The target is a fibronectin type III domain-containing protein from Nocardioides.

Target sequence: MNSLKKAALGAGVTLMAAGGSLFAVPAAHAAPAPVGSVVANRTEPGVCTVRWTYGPTDVFFDLKETDLYTGEVRNAVYAGTVRRAVFTFRNGTHRFRYAVRVSKGGEVSTWKSDICEKA

Starting nanobody, numbered sequentially along the chain: QVQLVESGGGLVQPGGSLRLSCVDSRSISSIIQANWYRQAPGKERELVAALAPGGGTRYADSVKGRFTISRDNAKNTVYLQMRDLKPEDTAVYYCNLITRYDTRPGPWGQGTQVTVSS

All structures and binding effects here are computed, not measured.

## Variant 1

P105→Y, in CDR3, is predicted to boost binding greatly. Proline rests against target A76 and F87. Tyrosine keeps both contacts, reaches target R74 and N75, and hydrogen-bonds to the N75 backbone, while its own backbone bonds to target Y78 and V86. Binder Y37 also gains contact with target A76, and binder T103 a main-chain bond with target V86.

The gain probably reflects both a larger ring and the backbone NH that proline lacks. This variant becomes the parent sequence.

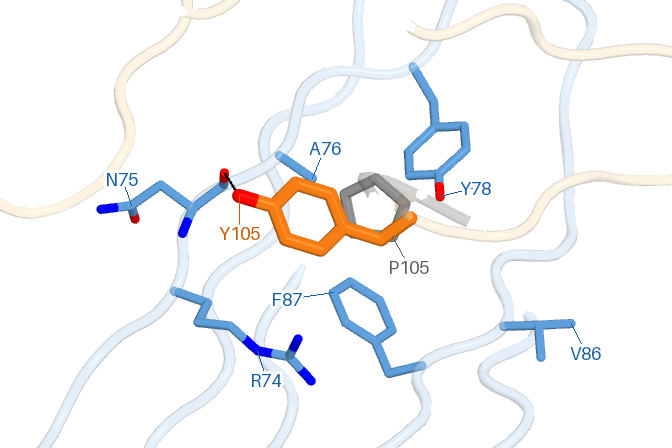
P105→Y beside target R74, N75, A76 and F87, with the old side chain gray, the new one orange and target residues blue. Dashes in these pictures mark polar contacts in a single prediction; the text follows the consensus of the predictions, so the two can differ.

## Variant 2

I32→V + A34→S + G56→L + R58→K is predicted to boost binding. In CDR2, G56 only grazes target F60, whereas leucine lies against both F60 and D58. K58 keeps arginine's contact with target F60 and salt bridge to D62, adding a hydrogen bond to target S103. Framework E44 now engages target V73 and N75.

In CDR1, position 32 stays peripheral and 34 has no stable contact. CDR2 is thus the likelier source of the gain, though no mutation is isolated. All four enter the parent sequence.

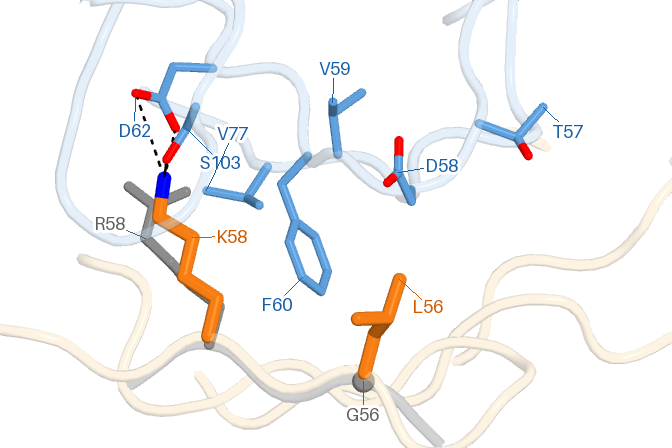
R58→K and G56→L near target D58, F60, D62 and S103.

## Variant 3

V32→M + T103→I + R104→V + Y105→Q is predicted to diminish binding sharply. Of the tyrosine's target partners, glutamine retains only A76. Isoleucine at 103 has no hydroxyl and trades hydrogen bonds with target R84 and V86 for packing. M32 and V104 change little, so the losses at 103 and 105 are the main suspects.

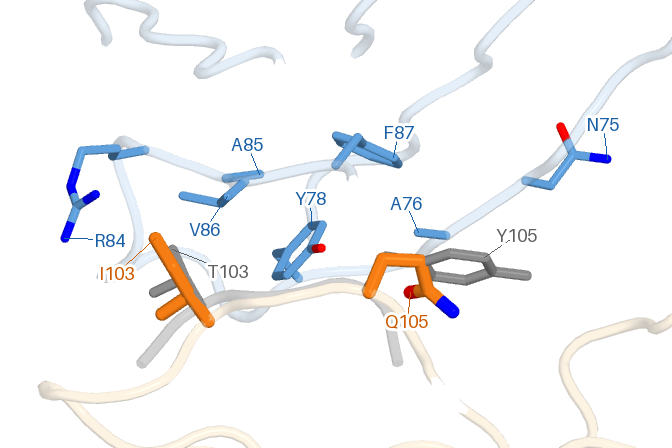
Y105→Q and T103→I with target A76, R84, V86 and F87.

## Variant 4

With Y105→F, predicted binding is essentially unchanged. Phenylalanine covers the same target residues and keeps both main-chain hydrogen bonds, losing only the bond to the backbone of target N75. The hydroxyl therefore looks dispensable. The parent sequence keeps tyrosine.

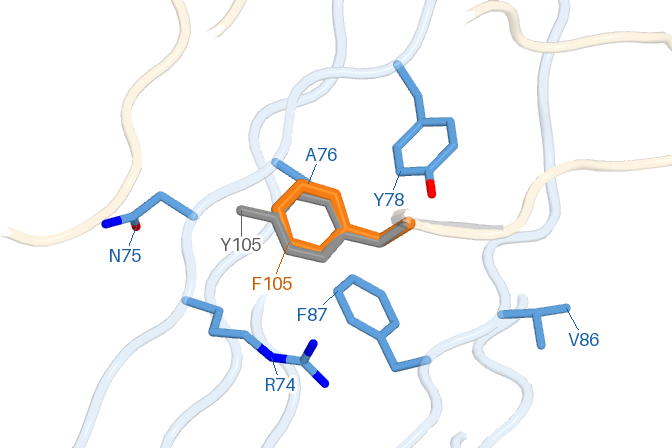
Y105→F against target R74, N75, A76 and F87.

## Variant 5

Together, A52→L + I98→A + R104→S + Y105→L are predicted to diminish binding severely. In the parent sequence, the first three positions touch target F60, Y78 and V86 respectively, and Y105 covers the patch around target A76. The variant cannot be placed reliably on the target, so there are no new contacts to explain the loss.

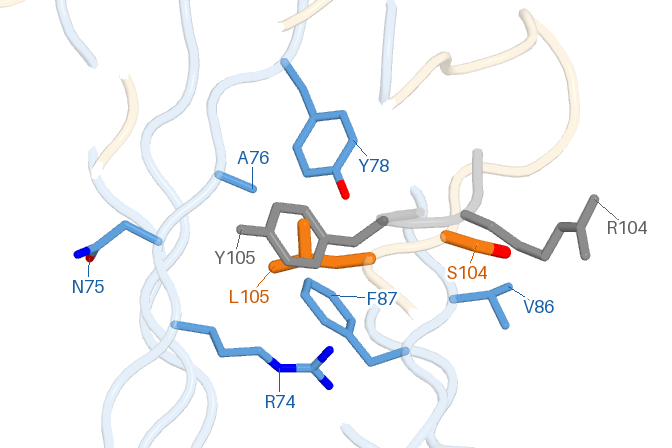
Y105→L and R104→S, shown with target A76, V86 and F87.

## Variant 6

I98→L + T103→D + R104→T + Y105→V is predicted to diminish binding greatly. L98 still meets target Y78, but V105 only brushes target A76, and T104 nearly loses target V86. D103 retains just its backbone bond to Y78. Binder Y37 and E44 also lose contacts, suggesting that the loosening spreads from CDR3 to the framework.

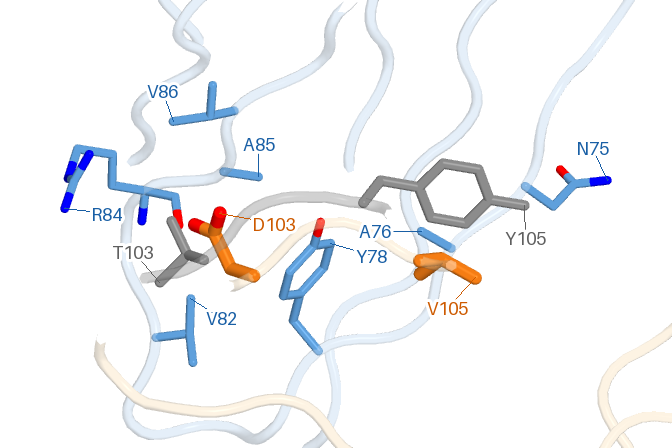
Y105→V and T103→D near target A76, Y78, R84 and V86.

## Variant 7

The reversion V32→I leaves predicted binding about the same. The extra carbon firms up a glancing contact with target V82, and binder A52 picks up target A79. These small additions apparently count for little, and valine stays.

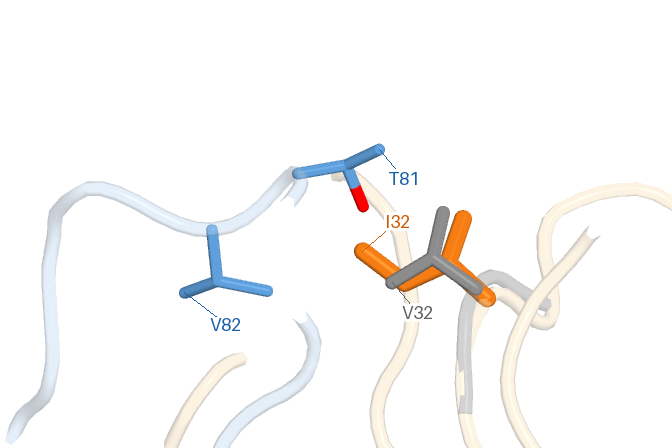
V32→I beside target T81 and V82.

## Variant 8

I98→V is predicted neither to boost nor to diminish binding. Both β-branched side chains sit against target Y78, so the shorter one seems sufficient. The parent sequence retains isoleucine.

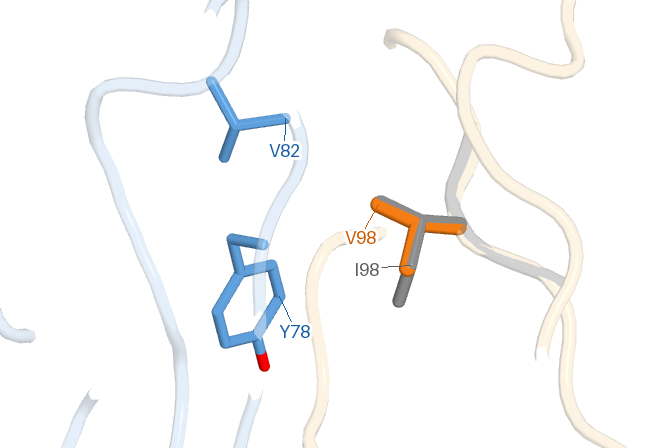
I98→V with target Y78 and V82.

## Variant 9

For T57→M, no appreciable change in binding is predicted. Although its CDR2 neighbours both press on target F60, binder residue 57 only skims that ring with either side chain. The added length finds no new partner, and the mutation is not kept.

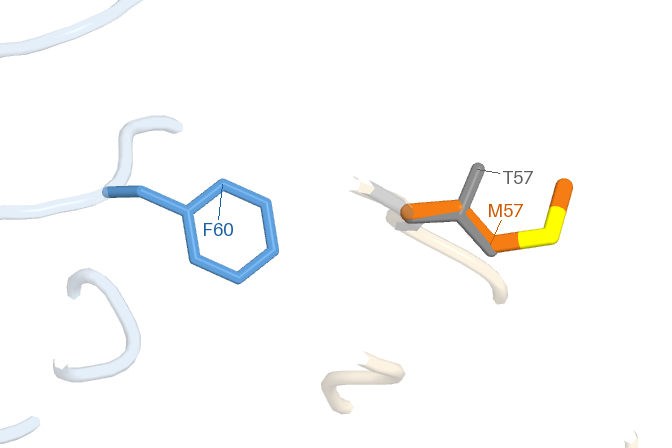
Binder T57→M near target F60.

## Variant 10

On its own, Y105→L is predicted to diminish binding steeply. Leucine holds target A76 but loses R74, N75, F87 and all of the tyrosine's hydrogen bonds. Binder T103 loses its main-chain bond with target V86, and binder Y37 and E44 lose packing.

Since phenylalanine is tolerated, hydrophobicity alone seems insufficient. A broad, flat ring may be needed to span the two target strands and seat the CDR3 backbone.

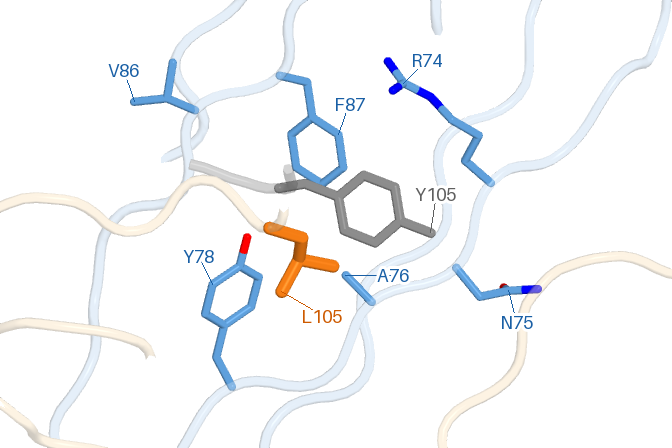
Y105→L among target R74, N75, A76 and F87.

## Variant 11

Y105→I is also predicted to diminish binding greatly. Isoleucine touches target A76 and Y78 but misses the rest of the ring's footprint, and both binder 103 and 105 lose their main-chain bonds to target V86. Moving the aliphatic branch evidently does not make up for the ring.

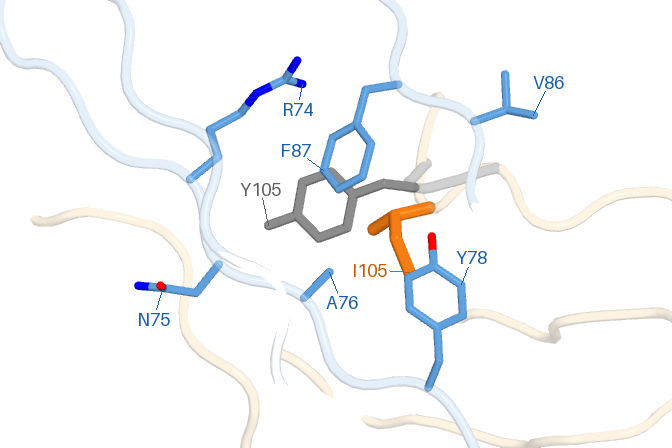
Y105→I with target A76, Y78, V86 and F87.

## Variant 12

The combination L56→M + K58→R + R100→A + Y105→P is predicted to diminish binding heavily. M56 and R58 preserve the CDR2 contacts and add target V59 and V77 respectively, while A100 is marginal. Proline, however, touches only target F87, and binder Y37 loses its hold on target A76 and V77. Undoing the first variant's mutation is the most plausible cause.

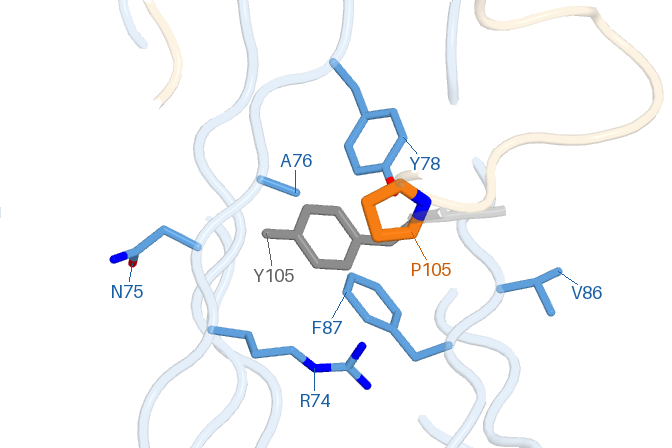
Y105→P beside target N75, A76, V86 and F87.

## Variant 13

I98→F is predicted to diminish binding. Phenylalanine still contacts target Y78, and binder T103 gains packing there, but the backbone of binder Y105 loses its hydrogen bond to that residue. The bulkier side chain may disturb how Y78 fits against CDR3, a problem the smaller valine avoids.

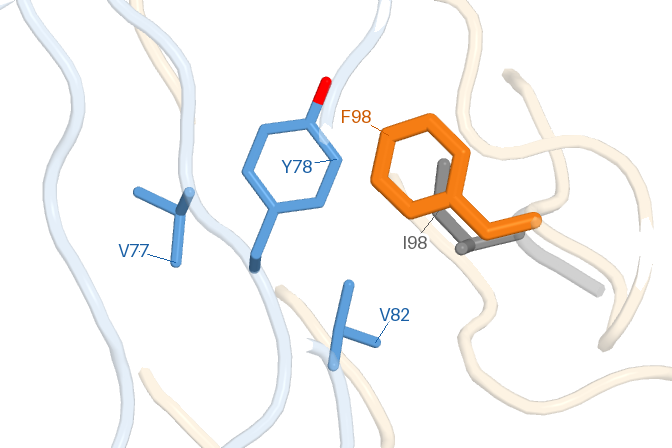
I98→F near target V77, Y78 and V82.

## Variant 14

N35→G + Y101→F + T103→S + Y105→N is predicted to diminish binding drastically. Binder positions 35 and 101 give up only faint contacts. Serine at 103 keeps the bonds to target Y78 and R84 but loses V82 and V86. N105 retains target A76 and the main-chain bond to V86, hinting that this bond cannot stand in for the ring, although the effects are not separable here.

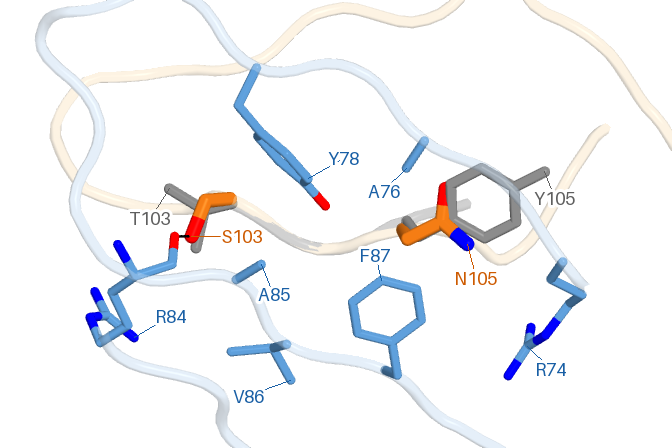
Y105→N and T103→S with target A76, Y78, R84 and V86.

## Variant 15

Introducing A50→Y + T57→S + K58→R + R104→N is predicted to diminish binding greatly. Y50 adds target V77 to alanine's contact with F60, but R58 loses both F60 and the salt bridge to target D62. Binder Y37 and E44 lose hydrogen bonds, while positions 57 and 104 change little.

Arginine forms that salt bridge in the starting design, so crowding by Y50 is a reasonable, unproven explanation. Keeping Y105 does not rescue this variant.

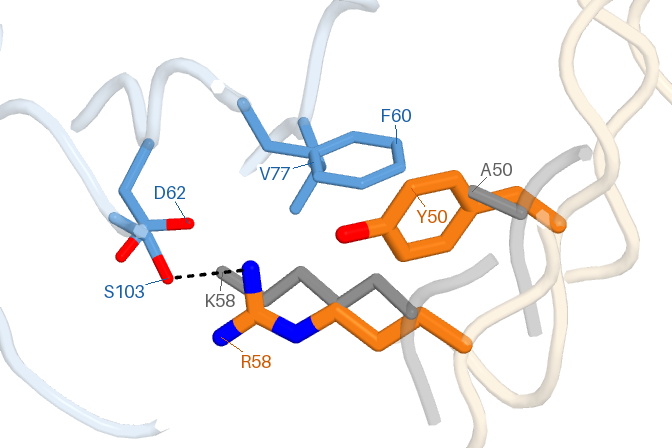
K58→R and A50→Y near target F60, D62, V77 and S103.

## Variant 16

V32→L + N35→D + T103→V + Y105→R is predicted to diminish binding strongly. R105 abandons the tyrosine's patch for target V77 and Y78. V103 resembles threonine in shape but lacks its hydroxyl, and the bonds to target R84 and V86 disappear. L32 closes on target V82 and D35 stays marginal, so the CDR3 changes probably dominate.

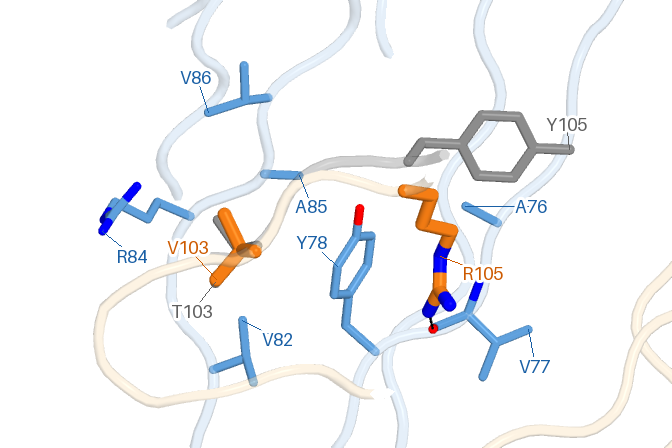
Y105→R and T103→V with target V77, Y78, R84 and A85.

## The resulting design

The best design is variant 2, carrying I32→V + A34→S + G56→L + R58→K + P105→Y, and it is predicted to bind far better than the start.

Final sequence: QVQLVESGGGLVQPGGSLRLSCVDSRSISSIVQSNWYRQAPGKERELVAALAPGGLTKYADSVKGRFTISRDNAKNTVYLQMRDLKPEDTAVYYCNLITRYDTRYGPWGQGTQVTVSS

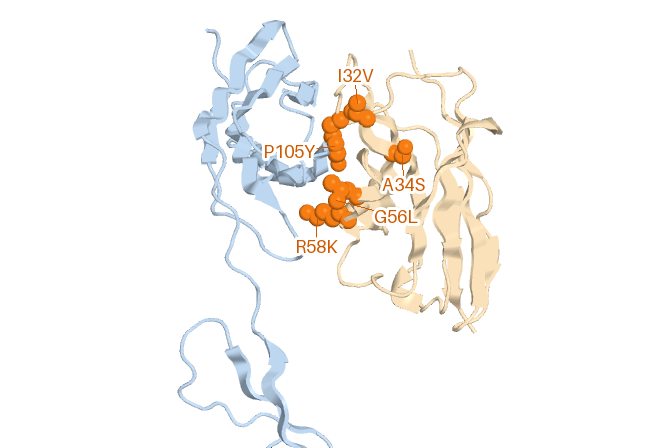
The final complex, with the target pale blue, the binder pale orange and side chains that differ from the start as orange spheres.

## What the target wants

Above all, the predictions favor tyrosine or phenylalanine at binder 105, covering target R74 to A76 and F87 while the backbone bonds to target Y78 and V86. Alongside it, they favor isoleucine or valine at 98 against Y78. Threonine suits 103, offering both packing and hydrogen bonding, though it is only ever replaced together with Y105.

Around target F60, the favored CDR2 has alanines at 50 and 52, leucine at 56 and lysine at 58 to pair with target D62, preferences that rest on combined mutations. Binder Q33 and Y37, never varied, supply hydrogen bonds to the backbone around target V77. Positions 32 and 57 tolerate the single changes tried.

The predictions argue against non-aromatic residues at 105, phenylalanine at 98 and, more tentatively, bulk at 50.